Designing a nanobody against PRTRC system protein C

A tyrosine on a helix is the landmark of this site on PRTRC system protein C from Cyanobacteriota. Beside it lie a patch of nonpolar side chains and a strand whose backbone is open to hydrogen bonding.

Target sequence: MTSKKKVLISFEGQQHPVDEEIANDDNELRKLLTTYYPDCANADIIRKPGELITVAKRNGSKGVK

Starting nanobody: EVQLVESGGGVVQPGGSLRLSCAASGFIDGIDDMYWYRQAAGIERELIASIDEDGIPRYVDSVKGRFTISRDNSENTMYLQMNSLRAEDTGLYYCAAGVGGPSGFGRLYWGQGTLVTVSS

Co-folded model of the target and the binder:
């Protein structure tokens, strides 16, 4: 694995390059985001054809609701 | 910090060509992929092309065959050759540079944009 392919995801109005293998796996993507943003454990991952992967976290609560 | 400066925008007739440049400075060792986006009036900014550190390009369907992205890592500059321009290509063109950590979650740094107008 001499280079890692990147895909862009949309998170809180910003686009982020993420390793393709991680971005294409809901569990790995949540795990990665939770490292930076602990509230992303319950984030919604929205996948629409022709659009960027979108991640929506729940602010104000740690996703307990 | 990464700073990006675009140039090469202008007014051109349909069927014409323009070549955009994007010069990177600052923390350039951290740049992985580079990108061109465009934004037409009233529309969200959209990705149109990307190029990785190895020079492998990717394009959206609307520009394939007409636009060519390229990159000179020794000059830290990315280019977009735009041929067969159409009125719908009009917009602000932004370059962006992806900087990622070893965990694979990156961020984008943005230029300020260069205007391309295609009108007869």

All structures and binding outcomes described here come from computational prediction, and none has been measured. Residues are numbered sequentially along each chain, without an antibody numbering scheme.

That tyrosine is the target's Tyr36, and the binder meets it with its CDR3 loop. Each mutant is built from and compared with the best design so far, called the reference.

What does R107F do to a CDR3 arginine that only grazes the target's His16 and Pro17? Predicted binding is stronger, and the mutant becomes the reference. Phe107 rests against the target's His16 and Tyr36, suggesting that a flat ring suits these aromatic neighbours better than a flexible, charged chain.

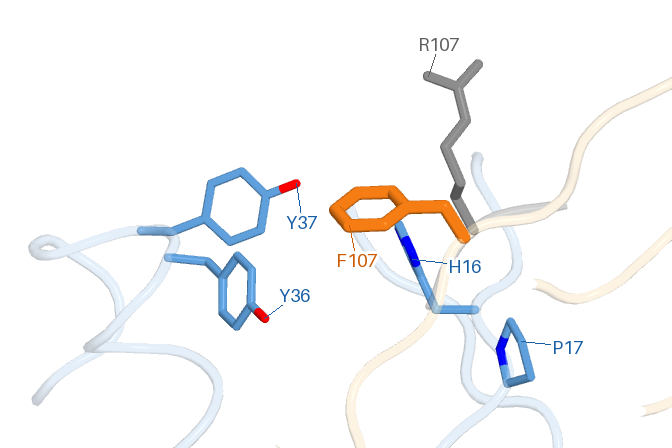
R107F, with the old side chain in gray, the new one in orange, and target residues His16, Pro17, Tyr36 and Tyr37 in blue. These views use one predicted model apiece and draw its polar contacts as dashes; the text follows the consensus of the predictions, so the two can differ.

Gly101 in CDR3 has no lasting contact with the target, so how does G101E fare? It is predicted to be beneficial and is carried forward. Glu101 lies against the target's Tyr36 and hydrogen bonds to it, which probably gives the loop an extra hold on the helix.

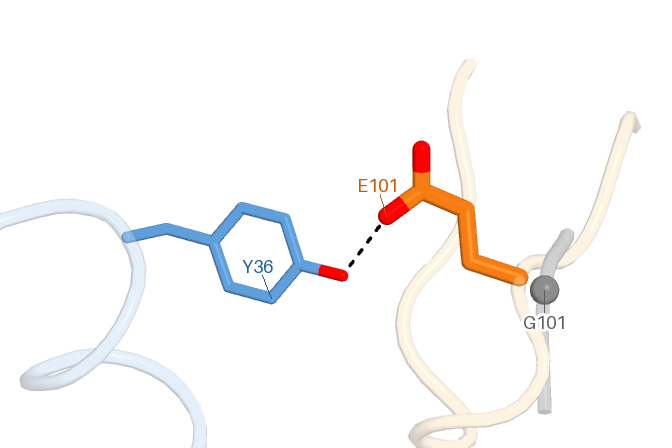
G101E beside the target's Tyr36.

In CDR3, Ser103 hydrogen bonds to the target's Tyr36, and the Gly104 backbone pairs with that of the target's Asp19. What follows from S103M and G104I together? Predicted binding is much weaker, and the reference stands. The mutant cannot be placed reliably on the target. Bulky side chains may disrupt a closely fitted turn, but the effects of the two mutations cannot be separated.

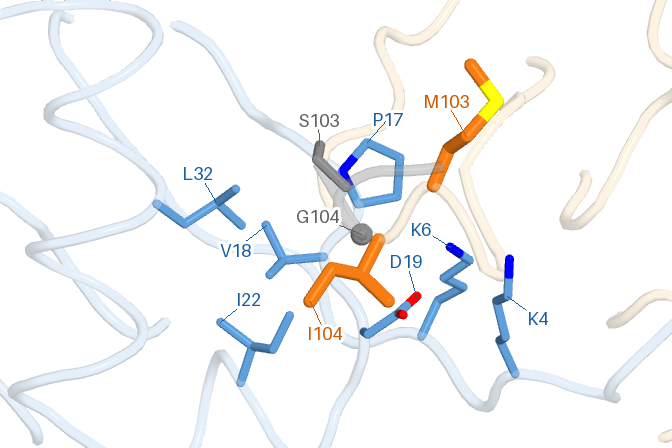
S103M and G104I laid onto the reference pose, with target residues including Pro17, Val18, Asp19, Ile22 and Leu32.

Does D29M matter, at a CDR1 aspartate with no stable target partner? It is predicted to be neutral and is not kept. Methionine finds no partner either. Elsewhere, the binder's Glu53 comes to rest on the target's Ser3, with no evident benefit.

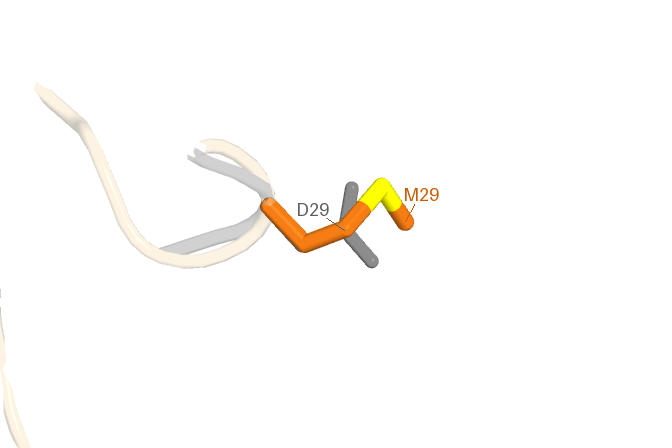
D29M, with no target residue near enough to show.

What about I56N, which puts a polar amide in place of a CDR2 isoleucine that makes no persistent contact? Predicted binding is essentially unchanged, so the reference is retained. Asn56 also stays off the target, which may explain the tolerance. A new hydrogen bond from the binder's Arg58 to the backbone of the target's Lys6 brings no net gain.

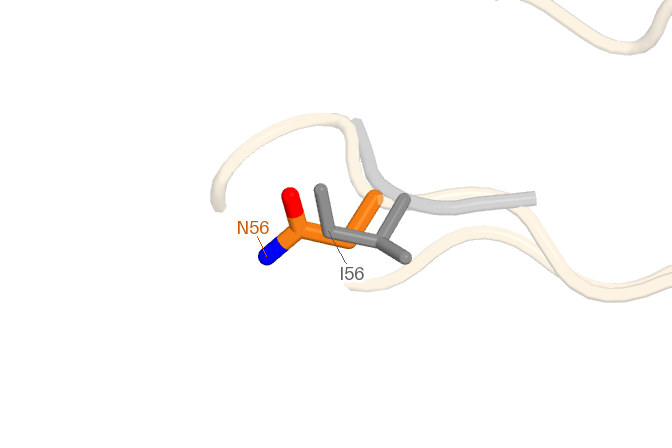
I56N, with no target residue within drawing range.

The backbone of CDR3's Gly106 hydrogen bonds to the target's His16 and to the backbone of its Pro17. How does G106N compare? The mutation is predicted to be strongly deleterious and is dropped. No dependable bound arrangement emerges. Glycine probably allows a close approach to the strand, or a backbone bend, that asparagine cannot match.

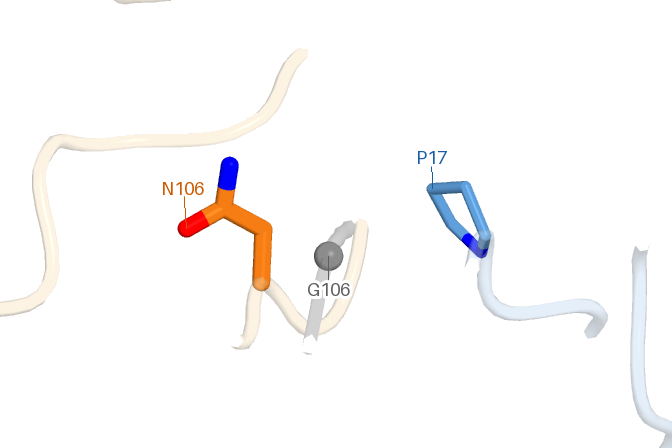
G106N next to the target's Pro17.

With the binder's Glu101 now in place, what happens when F107R restores arginine where the ring lies on the target's His16 and Tyr36? Predicted binding is far weaker, and Phe107 stays. Arginine merely brushes the target's Pro17, supporting the inference that the ring's packing matters and that Glu101 cannot make up for it.

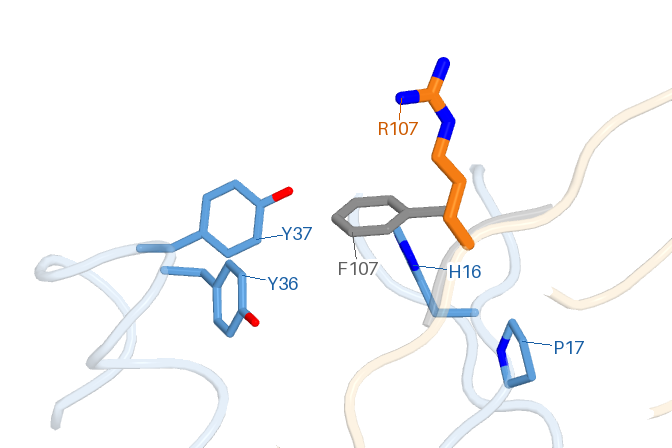
F107R among the target's His16, Pro17, Tyr36 and Tyr37.

CDR3's Gly98 lightly touches the target's Pro17, while Phe105 nestles among the target's His16, Val18, Leu32, Leu33, Tyr36 and Tyr37. What comes of G98Y with F105Y? The pair is predicted to be highly deleterious, and neither is kept. The modelled complex is too uncertain to read contacts from. A hydroxyl at 105 could be costly to bury in a largely nonpolar pocket, or a ring at 98 could crowd the loop.

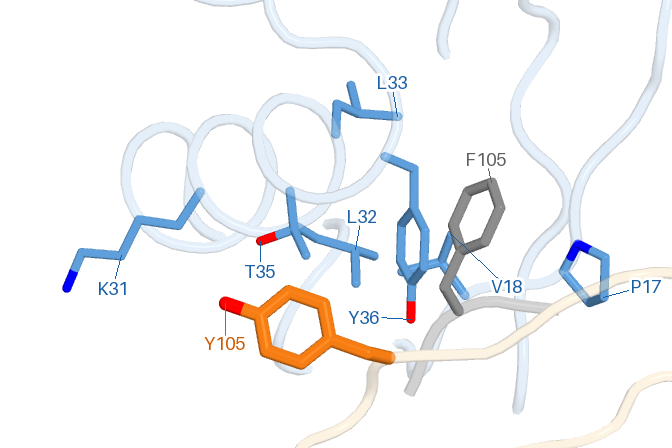
F105Y with target residues including Val18, Leu32, Leu33 and Tyr36.

Gly100 in CDR3 just reaches the target's Lys6, so what is the effect of G100K? Predicted binding is much weaker, leaving the reference in place. Lys100 settles on nothing, and the binder's Glu101 loses both its hydrogen bond and its packing with the target's Tyr36. Repulsion between the two lysines may be shifting the loop.

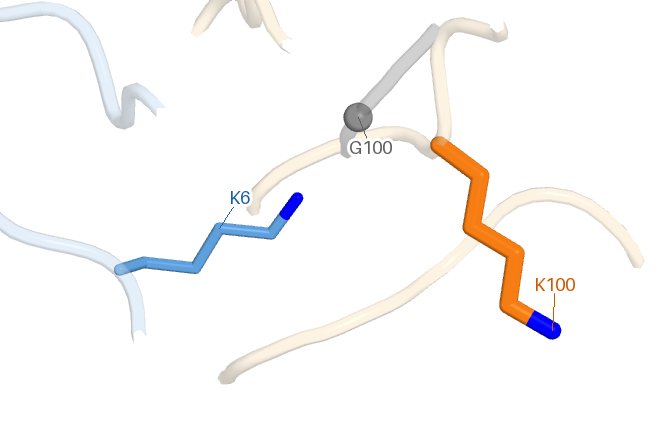
G100K near the target's Lys6.

How do F105V and F107V fare, replacing the CDR3 ring in the nonpolar pocket and the one on the target's His16 and Tyr36? Together they are predicted to be strongly deleterious and are discarded. Val105 still meets the target's His16, Leu32, Leu33 and Tyr36 but no longer Val18 or Tyr37, and Val107 only skims His16 and Pro17. The binder also loses Glu101's packing on Tyr36 and Gly104's backbone bond to Asp19. Valine is hydrophobic but seems too short, though each position's share of the loss is unknown.

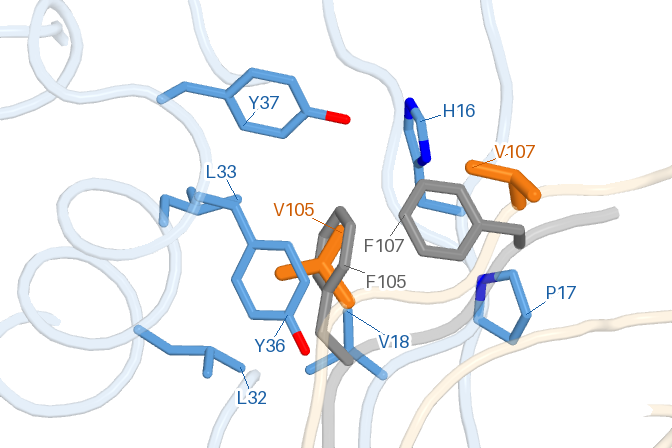
F105V and F107V with the target's His16, Pro17, Val18, Leu32, Leu33, Tyr36 and Tyr37.

What if S103F alone replaces the CDR3 serine that hydrogen bonds to the target's Tyr36? Predicted binding is far weaker, and serine is retained. Phe103 makes only glancing contact with the target's Ile22, Leu32 and Tyr36, and the binder's Glu101 loses its hydrogen bond to Tyr36 as well. The ring apparently gives up well-placed polar contacts for little packing.

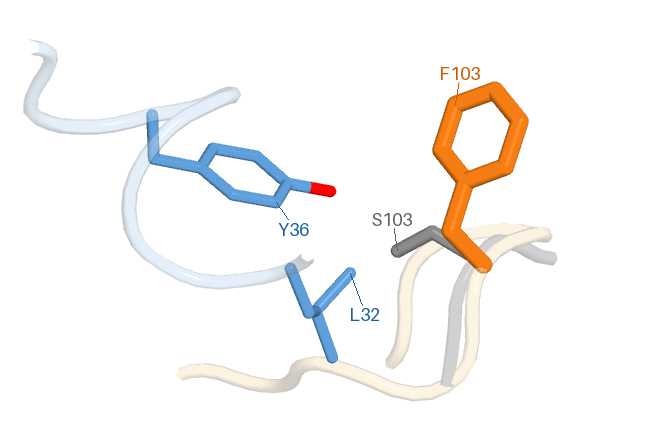
S103F beside the target's Leu32 and Tyr36.

What does G104D do at the CDR3 glycine whose backbone bonds to the target's Asp19? It is predicted to be severely deleterious and is not adopted. No trustworthy placement is found, as with the earlier mutant carrying isoleucine here. The turn may have no room for a side chain, and a negative charge near Asp19 could add to the cost.

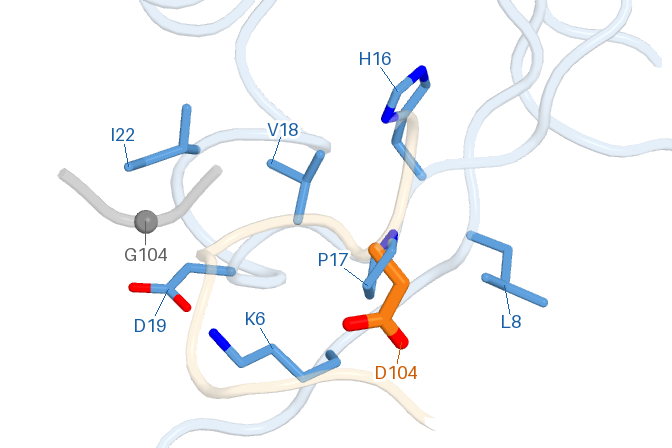
G104D laid onto the reference pose, with target residues including His16, Pro17, Val18 and Asp19.

Arg58 in CDR2 sits near the like-charged Lys5 of the target, and Glu101 in CDR3 both packs and hydrogen bonds with the target's Tyr36. What results from R58A with E101I? Predicted binding is much weaker, so the reference holds. Ala58 is out of contact, and Ile101 still leans on Tyr36 but cannot hydrogen bond to it. Losing that bond plausibly outweighs any relief of repulsion, although neither mutation is tested alone.

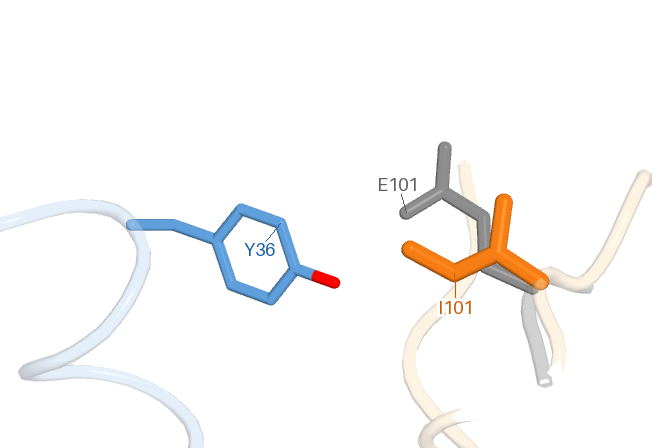
E101I and the target's Tyr36.

Neither Ile28 nor Gly30 in CDR1 holds a contact with the target, so what do I28T and G30S change? They are predicted to be neutral and are not carried forward. Thr28 and Ser30 remain clear of the target, consistent with this stretch lying outside the interface.

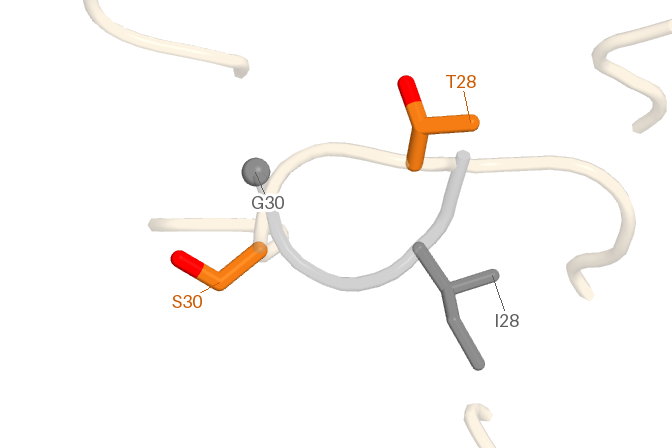
I28T and G30S, with the old binder laid onto the new pose and no target residue close enough to draw.

How does S103Y fare, putting a hydroxyl-bearing ring in place of the CDR3 serine that hydrogen bonds to the target's Tyr36? It is predicted to be strongly deleterious, and the reference keeps Ser103. Tyr103 only brushes the target's Ile22 and Leu32, and the hydrogen bonds to Tyr36 from this position and from the binder's Glu101 are both lost. As with phenylalanine, the ring's bulk probably unsettles the loop, and its hydroxyl seems to sit too far out to stand in for serine's.

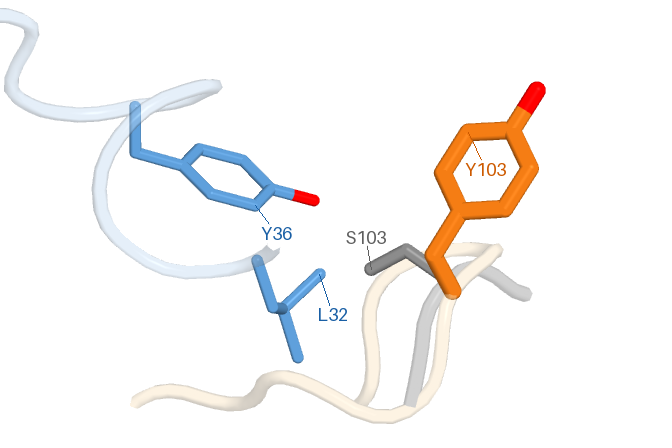
S103Y with the target's Leu32 and Tyr36.

What happens when I28T, at a CDR1 isoleucine with no lasting target contact, is paired with G100V, at the CDR3 glycine that grazes the target's Lys6? Predicted binding is stronger, and both mutations enter the reference. Thr28 still has no partner, whereas Val100 packs against the target's Lys6 and Pro17. The contacts suggest that a compact, uncharged side chain fits where lysine did not, but no mutant isolates G100V, so the gain belongs to the pair.

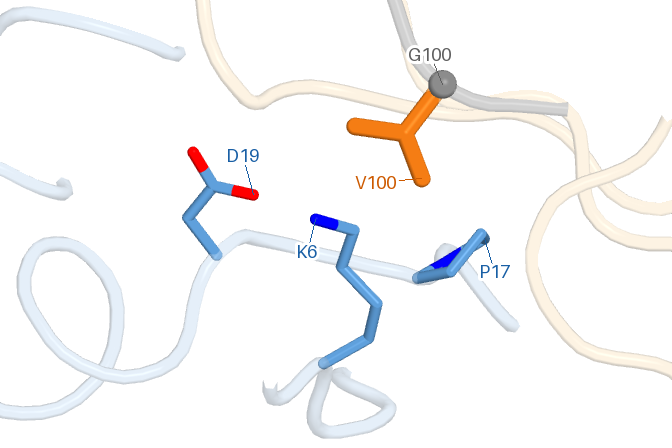
G100V with the target's Lys6, Pro17 and Asp19.

This last reference is the best design overall, carrying I28T, G100V, G101E and R107F. Its predicted binding is far stronger than that of the starting nanobody, and its interface is modelled with confidence.

Final nanobody: EVQLVESGGGVVQPGGSLRLSCAASGFTDGIDDMYWYRQAAGIERELIASIDEDGIPRYVDSVKGRFTISRDNSENTMYLQMNSLRAEDTGLYYCAAGVVEPSGFGFLYWGQGTLVTVSS

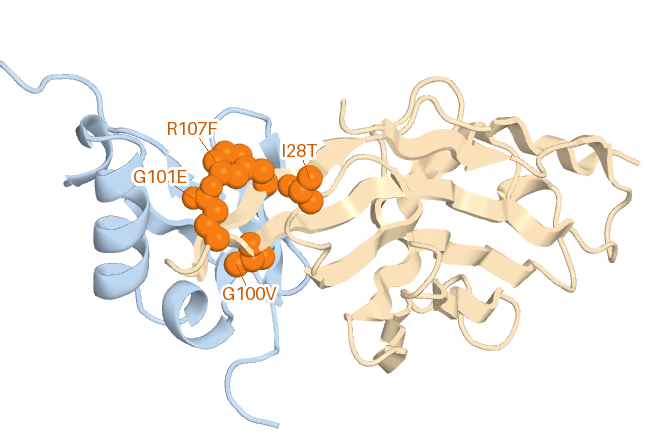
The whole final complex, with the target in pale blue, the binder in pale orange and side chains that differ from the start as orange spheres.

The predictions favor a binder whose CDR3 carries most of the interface. They favor phenylalanine at 105, in the pocket between the target's strand and helix, and at 107, against the target's His16 and Tyr36. That tyrosine is also best served by hydrogen bonds from the binder's Glu101 and Ser103. Glycine is preferred at 104 and 106, where the loop's backbone bonds to the strand, and valine appears to suit position 100. Around this core, the binder's Asp33, Tyr35, Tyr37 and Leu108 contact the target's Lys6, Leu8, Gln15 and Pro17 between them, though no alternatives are tested there.

The predictions disfavor bulky residues at binder position 103, added side chains at 104 or 106, positive charge at 100 or 107, and shrinking both phenylalanines to valine. The mutations tried at 28, 29, 30 and 56, away from the target, show no predicted benefit of their own.